The target is an integrase DNA-binding domain-containing protein from Orbaceae.

Target sequence, possibly a single domain: MAIKTTPLTDTQIKSLKATNKDKKYFDGGGLFLLVKSTGVKLWRFKYKKTISNKEILLSFGKYPEISLKQIRTLRDEV

Starting nanobody, numbered sequentially like the target: QVQLVESGGGLVQAGGSLRLSCAASGFTDDDYTMHWYRQAPGKEREWVAAIIIILDSIHYADSVKGRFTISRDNAKNTVYLQMNSLKPEDTAVYYCNVTKIDEDGDEYEYWGQGTQVTVSA

Backbone model:
């Protein structure tokens, strides 16, 4: 059994502040929030091609224009 | 150079239909996501729908699910938003938006100029 990343909350995301490095915060299922050093919060999704086993990084837009609830629905429908 | 061209907006009575188009050019691969957003005067911009191009995976906001449908024409690199059963609350400027990540991991965002949709009671 894998021990998984603790899911994000809206409170946690709102409190996240820029640092001197870009930082990833994972919500599970390949979904993560990237907090840029500029403070911009980007939704990103890791996708593996089944045949090649290559990882593709996809952009899903910005928090809060796409909410945590909306992005989770999108992730689950993928 | 990436370009997004929207069309298809107009005035329609409630219950009517419109089809919006977003023609995308300048992309060399399919690893981008196309979104539709809308913004009514005095309101925050609202996410409406998205297609993840490489996955051909289509997603809708709850407020439009069942009434709006995304389709695409691969030969023309054009994404359509078919809007049926339109309501006055659908009145807004509709924007096509593309997001993409380059080789260095940098986010690129592209916007069309928007197309007005007006639904009269």
């Amino acid at each position: 059994m894998a021990i998984k990343t603790t899911p994000l909350t809206d409170t946690q995301i709102k409190s996240l502040k820029a640092t001197n490095k870009d930082k990833k915060y994972f919500d599970g299922g390949g979904l993560f929030l990237l907090v840029k050093s500029t403070g911009v919060k980007l939704w990103r999704f890791k996708y593996k091609k089944t045949i090649s086993n290559k990882e593709i990084l996809l952009s899903f837009g910005k928090y809060p224009e796409i909410s945590l609830k909306q992005i989770r629905t999108l992730r689950d429908e993928v | 150079q990436v370009q997004l061209v929207e069309s298809g907006g107009g005035l329609v009575q409630a219950g009517g239909s419109l089809r919006l188009s977003c023609a995308a050019s300048g992309f060399t691969d399919d690893d981008y996501t196309m979104h539709w957003y809308r913004q009514a005067p005095g309101k925050e911009r609202e996410w409406v729908a998205a297609i993840i191009i490489i996955l051909d995976s289509i997603h809708y906001a709850d407020s439009v699910k069942g009434r709006f449908t995304i389709s695409r024409d691969n030969a023309k690199n054009t994404v359509y938003l078919q809007m049926n059963s339109l309501k006055p609350e659908d009145t807004a400027v509709y924007y096509c938006n593309v997001t993409k990540i380059d080789e260095d991991g940098d986010e690129y965002e592209y916007w069309g100029q928007g197309t007005q949709v007006t639904v009269s009671a």

All structures and binding effects described here were predicted by computation, and none was measured.

## Variant 1: E107D

The first mutation shortened E107 in the binder's CDR3, which lay against target L42, formed a salt bridge with R44 and hydrogen-bonded to S59. Relative to the starting nanobody, E107D made the predicted interaction neither stronger nor weaker.

Aspartate kept all these contacts, suggesting that a shorter acid could still reach. The starting sequence remained the working design.

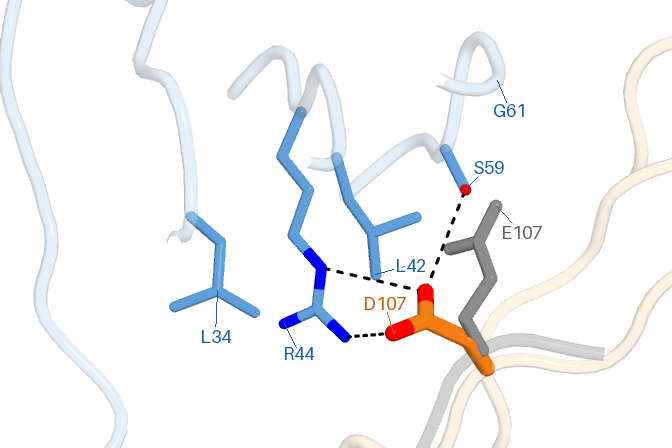
E107D with target L34, L42, R44, S59 and G61, showing the old side chain in gray, the new in orange and target residues in blue. Only one of the repeated predictions is pictured each time, with dashes for its possible hydrogen bonds; a bond that most other predictions lack is treated as absent in the text.

## Variant 2: D31E

In CDR1, D31 only grazed target L58. The D31E variant came out as probably tighter than the working design in the prediction.

Glutamate formed a salt bridge with target K49 and rested on I56, so its extra methylene apparently brought the charge within reach of a partner. D31E was carried forward.

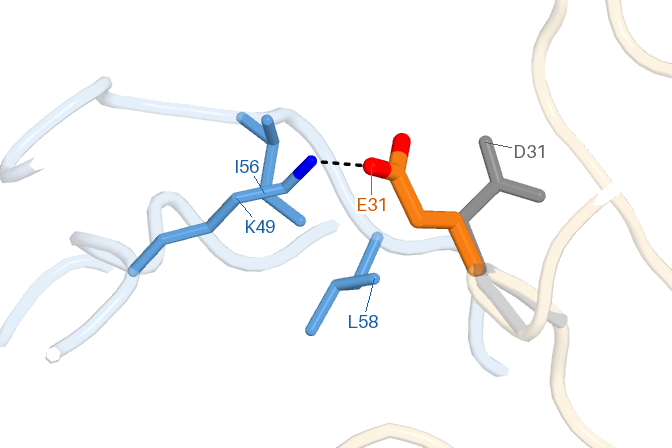
D31E beside target K49, I56 and L58.

## Variant 3: I101Y

I101Y replaced a CDR3 isoleucine nestled among target R44, L57, L58 and S59. According to the model, it probably lowered affinity by a large margin.

Tyrosine touched only target R44 and L57, and binder G105 lost its backbone hydrogen bond to that arginine. The rigid ring may have fitted poorly and disturbed the loop. I101 stayed.

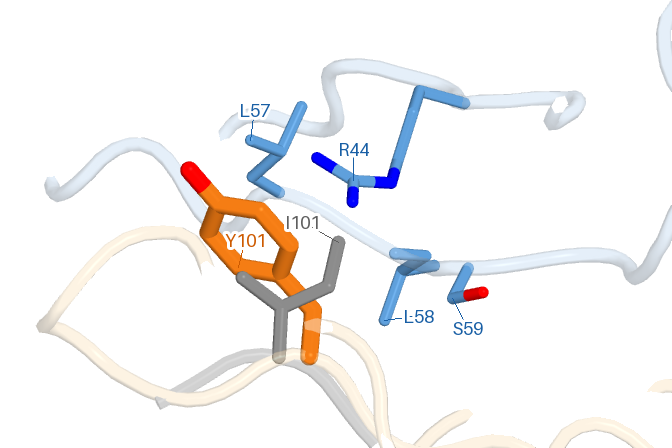
I101Y among target R44, L57, L58 and S59.

## Variant 4: T99A

T99A removed a CDR3 hydroxyl that hydrogen-bonded to target S59. Predicted binding held.

Alanine hardly reached S59, and binder H35 came away from target F60, so these contacts seemed to contribute little here. The working design kept T99.

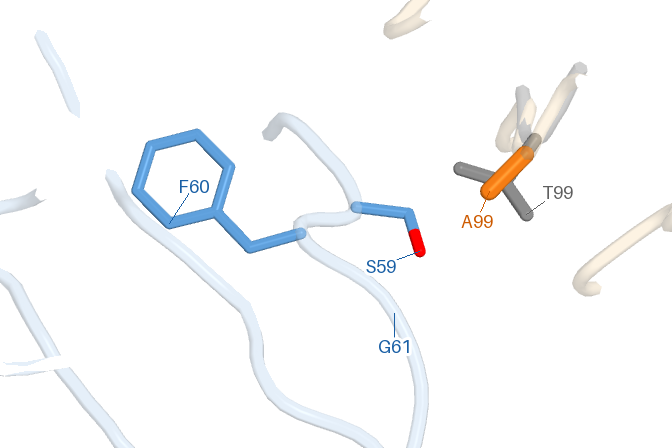
T99A near target S59, F60 and G61.

## Variant 5: E107Y

E107Y put a neutral aromatic in place of the binder acid that contacted target L42, R44 and S59. Compared with the working design, it made the computed interaction weaker.

Tyrosine lay against target L42 and S59 but made neither the salt bridge nor the hydrogen bond. Packing apparently could not make up for those polar contacts, and the mutation was dropped.

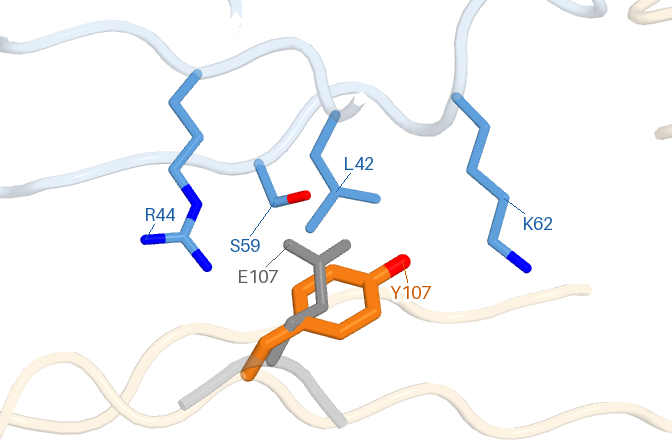
E107Y with target L42, R44, S59 and K62.

## Variant 6: A50P

A50, in CDR2, sat against target F60. The model flagged A50P as probably looser than the working design.

Proline touched target L74 instead, while binder H59 traded that leucine for target T73. Proline restricts the backbone and lacks an amide hydrogen, so it may have distorted this part of the nanobody. Alanine was retained.

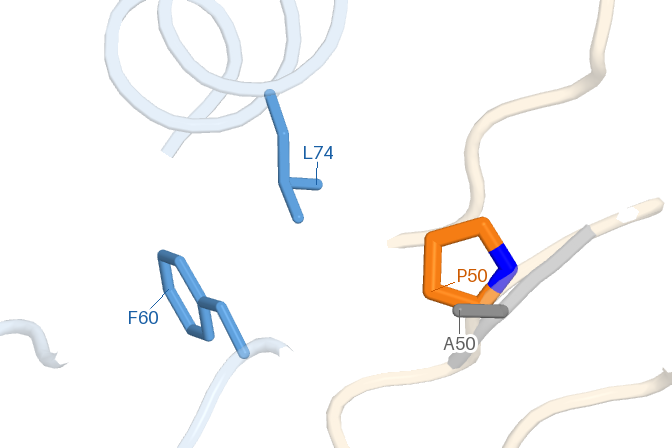
A50P beside target F60 and L74.

## Variant 7: I101W

I101W placed tryptophan where the binder's isoleucine met target R44 and the L57–S59 strand. In the model, it probably reduced affinity.

Tryptophan touched target L58 and S59 and hydrogen-bonded to the L57 backbone, but left R44, which also lost its salt bridge to binder E107. Both aromatics had thus disrupted a neighbor's bond to that arginine, a plausible shared cause. Size alone did not explain it, since the smaller tyrosine fared worse. I101 again stayed.

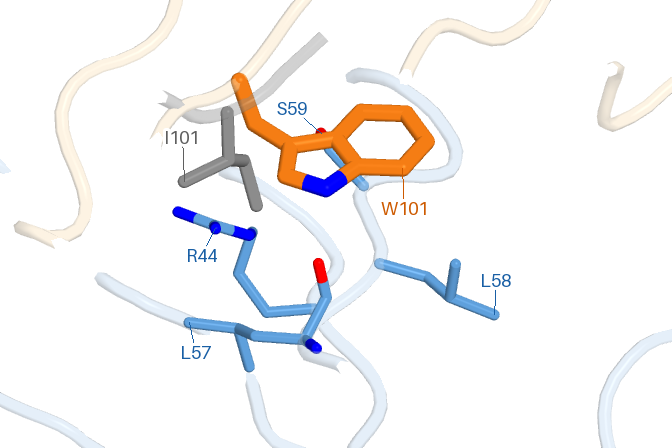
I101W among target R44, L57, L58 and S59.

## Variant 8: L55E

L55E introduced a charge in CDR2, where leucine leaned on target Y47 and L58. Modelled binding worsened.

Glutamate kept touching target Y47, hydrogen-bonded to it and paired with K49, but lost L58. The new polar bonds probably did not repay the cost of stripping water from a carboxylate and giving up hydrophobic contact. L55 was kept.

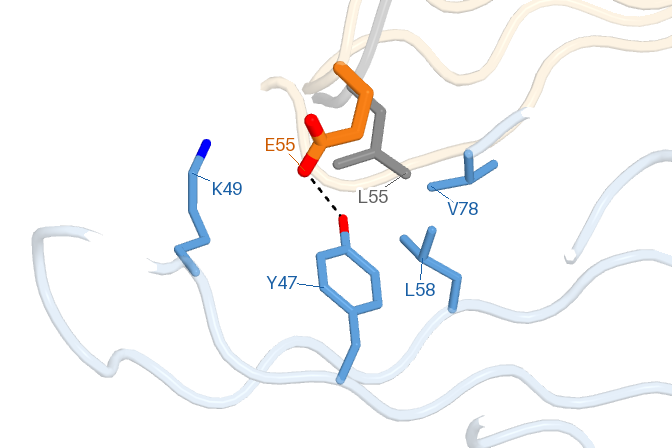
L55E with target Y47, K49, L58 and V78.

## Variant 9: T33V

T33, in CDR1, hydrogen-bonded to the backbone of target S59 and touched F60. Relative to the working design, T33V made the predicted interaction stronger.

Valine, which has a methyl in place of threonine's hydroxyl, gave up the hydrogen bond and settled against both target L58 and F60. This hydrophobic patch seemed to prefer a nonpolar partner of the same shape. T33V joined the working design.

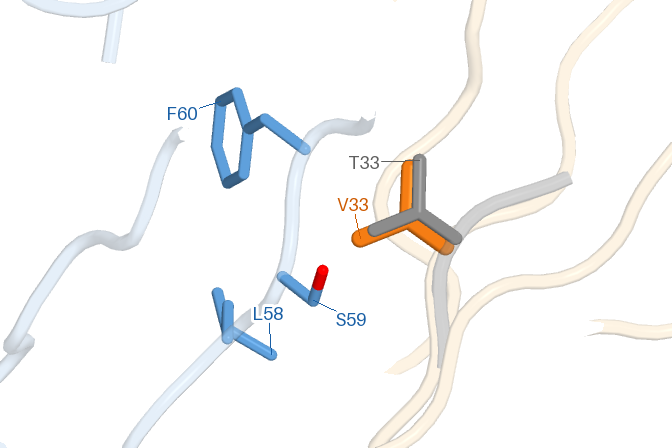
T33V beside target L58, S59 and F60.

## Variant 10: I54V, L55W and I101W

These mutations changed binder I54, which touched target K49 and I56; binder L55, which touched target Y47; and binder I101, which touched target R44 and L57–S59. The combination was predicted to be much looser than the working design.

V54 only brushed target Y47 and L58, W55 spread over target F45, Y47, L58 and V78, and W101 kept just target R44 and L57. Binder G105 lost its hydrogen bond, and binder V33 and I52 parted from target L58. The tryptophans may have crowded the interface, but blame could not be divided, although I101W had already been unfavorable alone. The set was discarded.

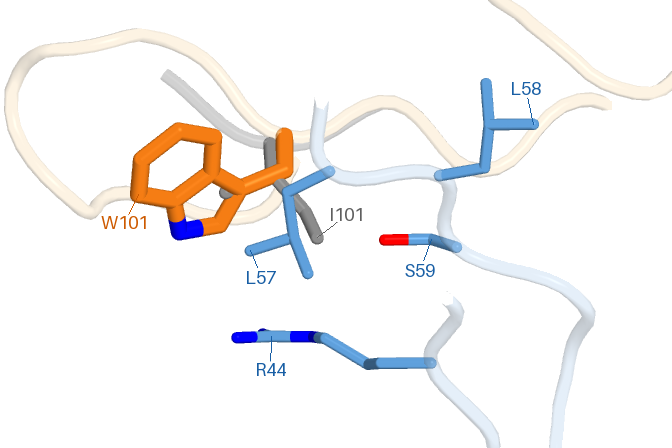
I101W in the combined variant, with target R44, L57, L58 and S59.

## Variant 11: S57I

S57I enlarged a CDR2 serine that lightly touched target V78. Per the model, it probably lowered affinity sharply.

Isoleucine lay against target E77 and V78, and its neighbors gained contacts along the same stretch. Meanwhile, binder V33 and I52 lost target L58, and binder I54 lost target I56. The added bulk may have tipped the nanobody toward the helix and away from the strand. Serine stayed.

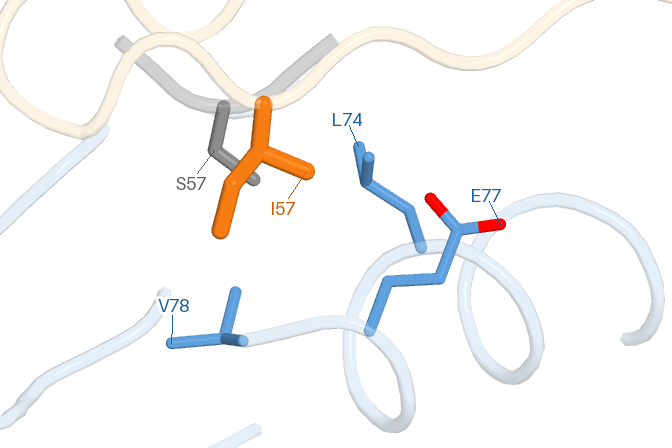
S57I near target L74, E77 and V78.

## Variant 12: E107D

E107D returned in a design now carrying D31E and T33V, where the glutamate still engaged target L42, R44 and S59. Predicted binding improved.

Aspartate made the same contacts, so they did not explain the gain or the difference from variant 1. A mutation's effect may depend on the surrounding sequence. This time E107D was adopted.

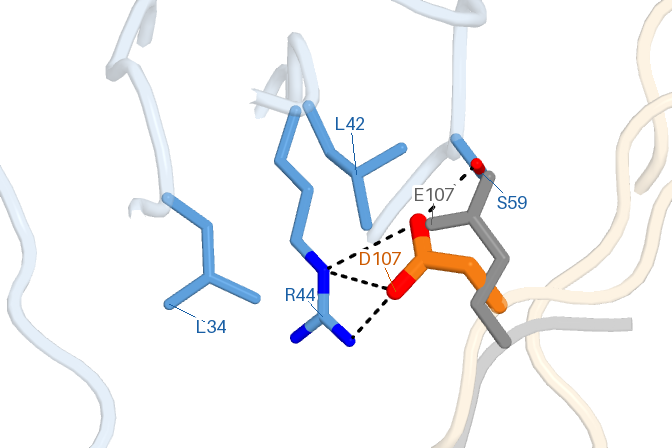
E107D with target L34, L42, R44 and S59.

## Variant 13: I54V, Y108V and E109S

Before these mutations, binder I54 touched target I56, while in CDR3, Y108 had no lasting target contact and E109 formed a salt bridge with target K62. Together, they made the computed interaction stronger than the working design's.

V54 still touched target I56, and neither V108 nor S109 engaged the target steadily. Binder H35 gained a hydrogen bond to the backbone of target F60, and binder T99 now rested on that residue, though binder I101 lost target L58. Better seating around F60 may have outweighed the lost salt bridge, but no single mutation could be credited. All three were carried forward.

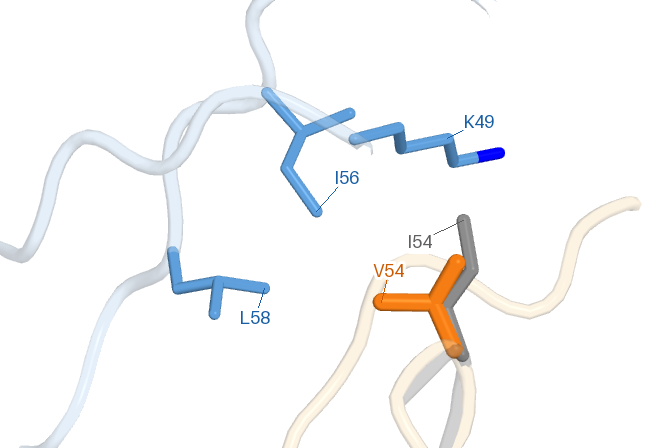
I54V in the combined variant, with target K49, I56 and L58.

## Variant 14: E31I

By now, binder E31 paired with target K54 and lay against I56. The prediction marked E31I as probably far looser than the working design.

Isoleucine found no stable partner, and nearby contacts rearranged, with binder H35 losing its hydrogen bond to target F60. The long acid had probably anchored CDR1 near the target's lysines. E31 remained.

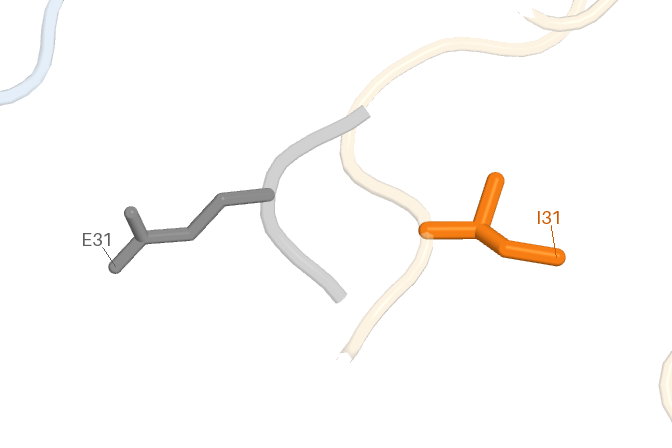
E31I, with the old binder overlaid on the new pose and no target residue near enough to draw.

## Variant 15: D107Q

D107Q exchanged the binder acid that contacted target L42, R44 and S59 for a neutral amide. The model indicated a probable large drop in affinity.

Glutamine preserved the packing and the hydrogen bond to target S59 but lost the salt bridge to R44, and binder T99 left target F60. Because the similarly sized glutamate had been tolerated and neutral tyrosine had not, the missing charge was the likeliest cause. D107 stayed.

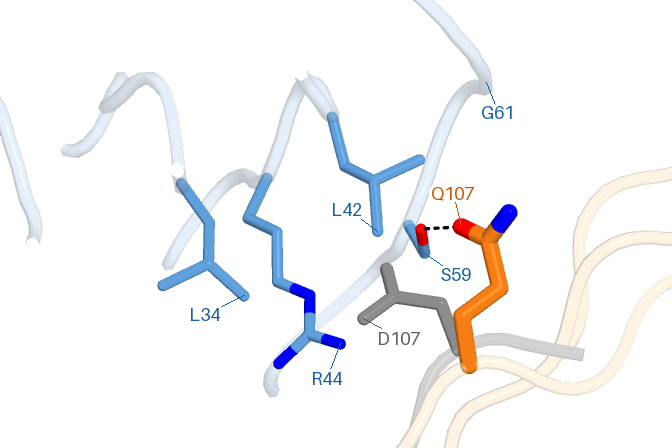
D107Q with target L34, L42, R44, S59 and G61.

## Variant 16: D106S

D106S removed the adjacent CDR3 acid, which only skimmed target K36 and R44. Predicted binding held steady.

Serine retained a faint contact with target R44. Without a salt bridge to lose, this charge was apparently dispensable. The working design was left unchanged.

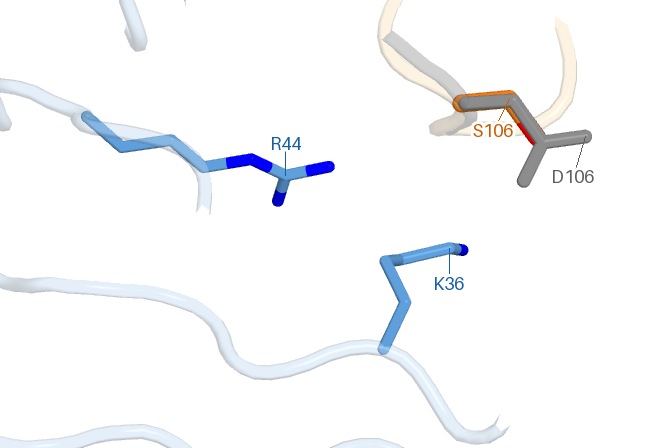
D106S near target K36 and R44.

## The final design

Variant 13 was the best overall, carrying D31E, T33V, I54V, E107D, Y108V and E109S. It was predicted to bind far better than the starting nanobody, and its interface was modelled with confidence.

Final sequence: QVQLVESGGGLVQAGGSLRLSCAASGFTDDEYVMHWYRQAPGKEREWVAAIIIVLDSIHYADSVKGRFTISRDNAKNTVYLQMNSLKPEDTAVYYCNVTKIDEDGDDVSYWGQGTQVTVSA

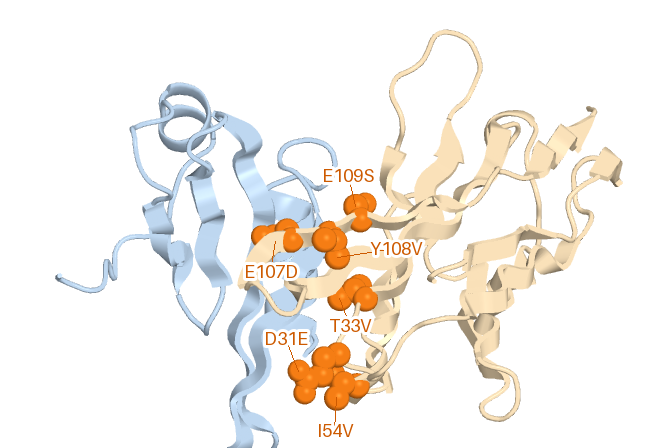
The final complex, with the target in pale blue, the binder in pale orange and side chains that differ from the start as orange spheres.

The predictions favored a compact hydrophobic center flanked by well-placed acids. At the center, binder V33 and I52 covered target L58 and F60, binder L55 met target Y47, and binder I101 lay along the L57–S59 strand. The preferred acids were glutamate at binder position 31, reaching target K49 or K54, and aspartate at 107, pairing with target R44. Binder H35, H59 and G105 and framework residues Y37, R45, W47, D62 and K65 also made contacts but were never mutated.

The predictions argued against neutralizing binder position 31 or 107, and against an aromatic at 101, glutamate at 55, proline at 50 or isoleucine in place of the small serine at 57. New contacts tended not to help when they came at the expense of target R44 or the packing around L58 and F60.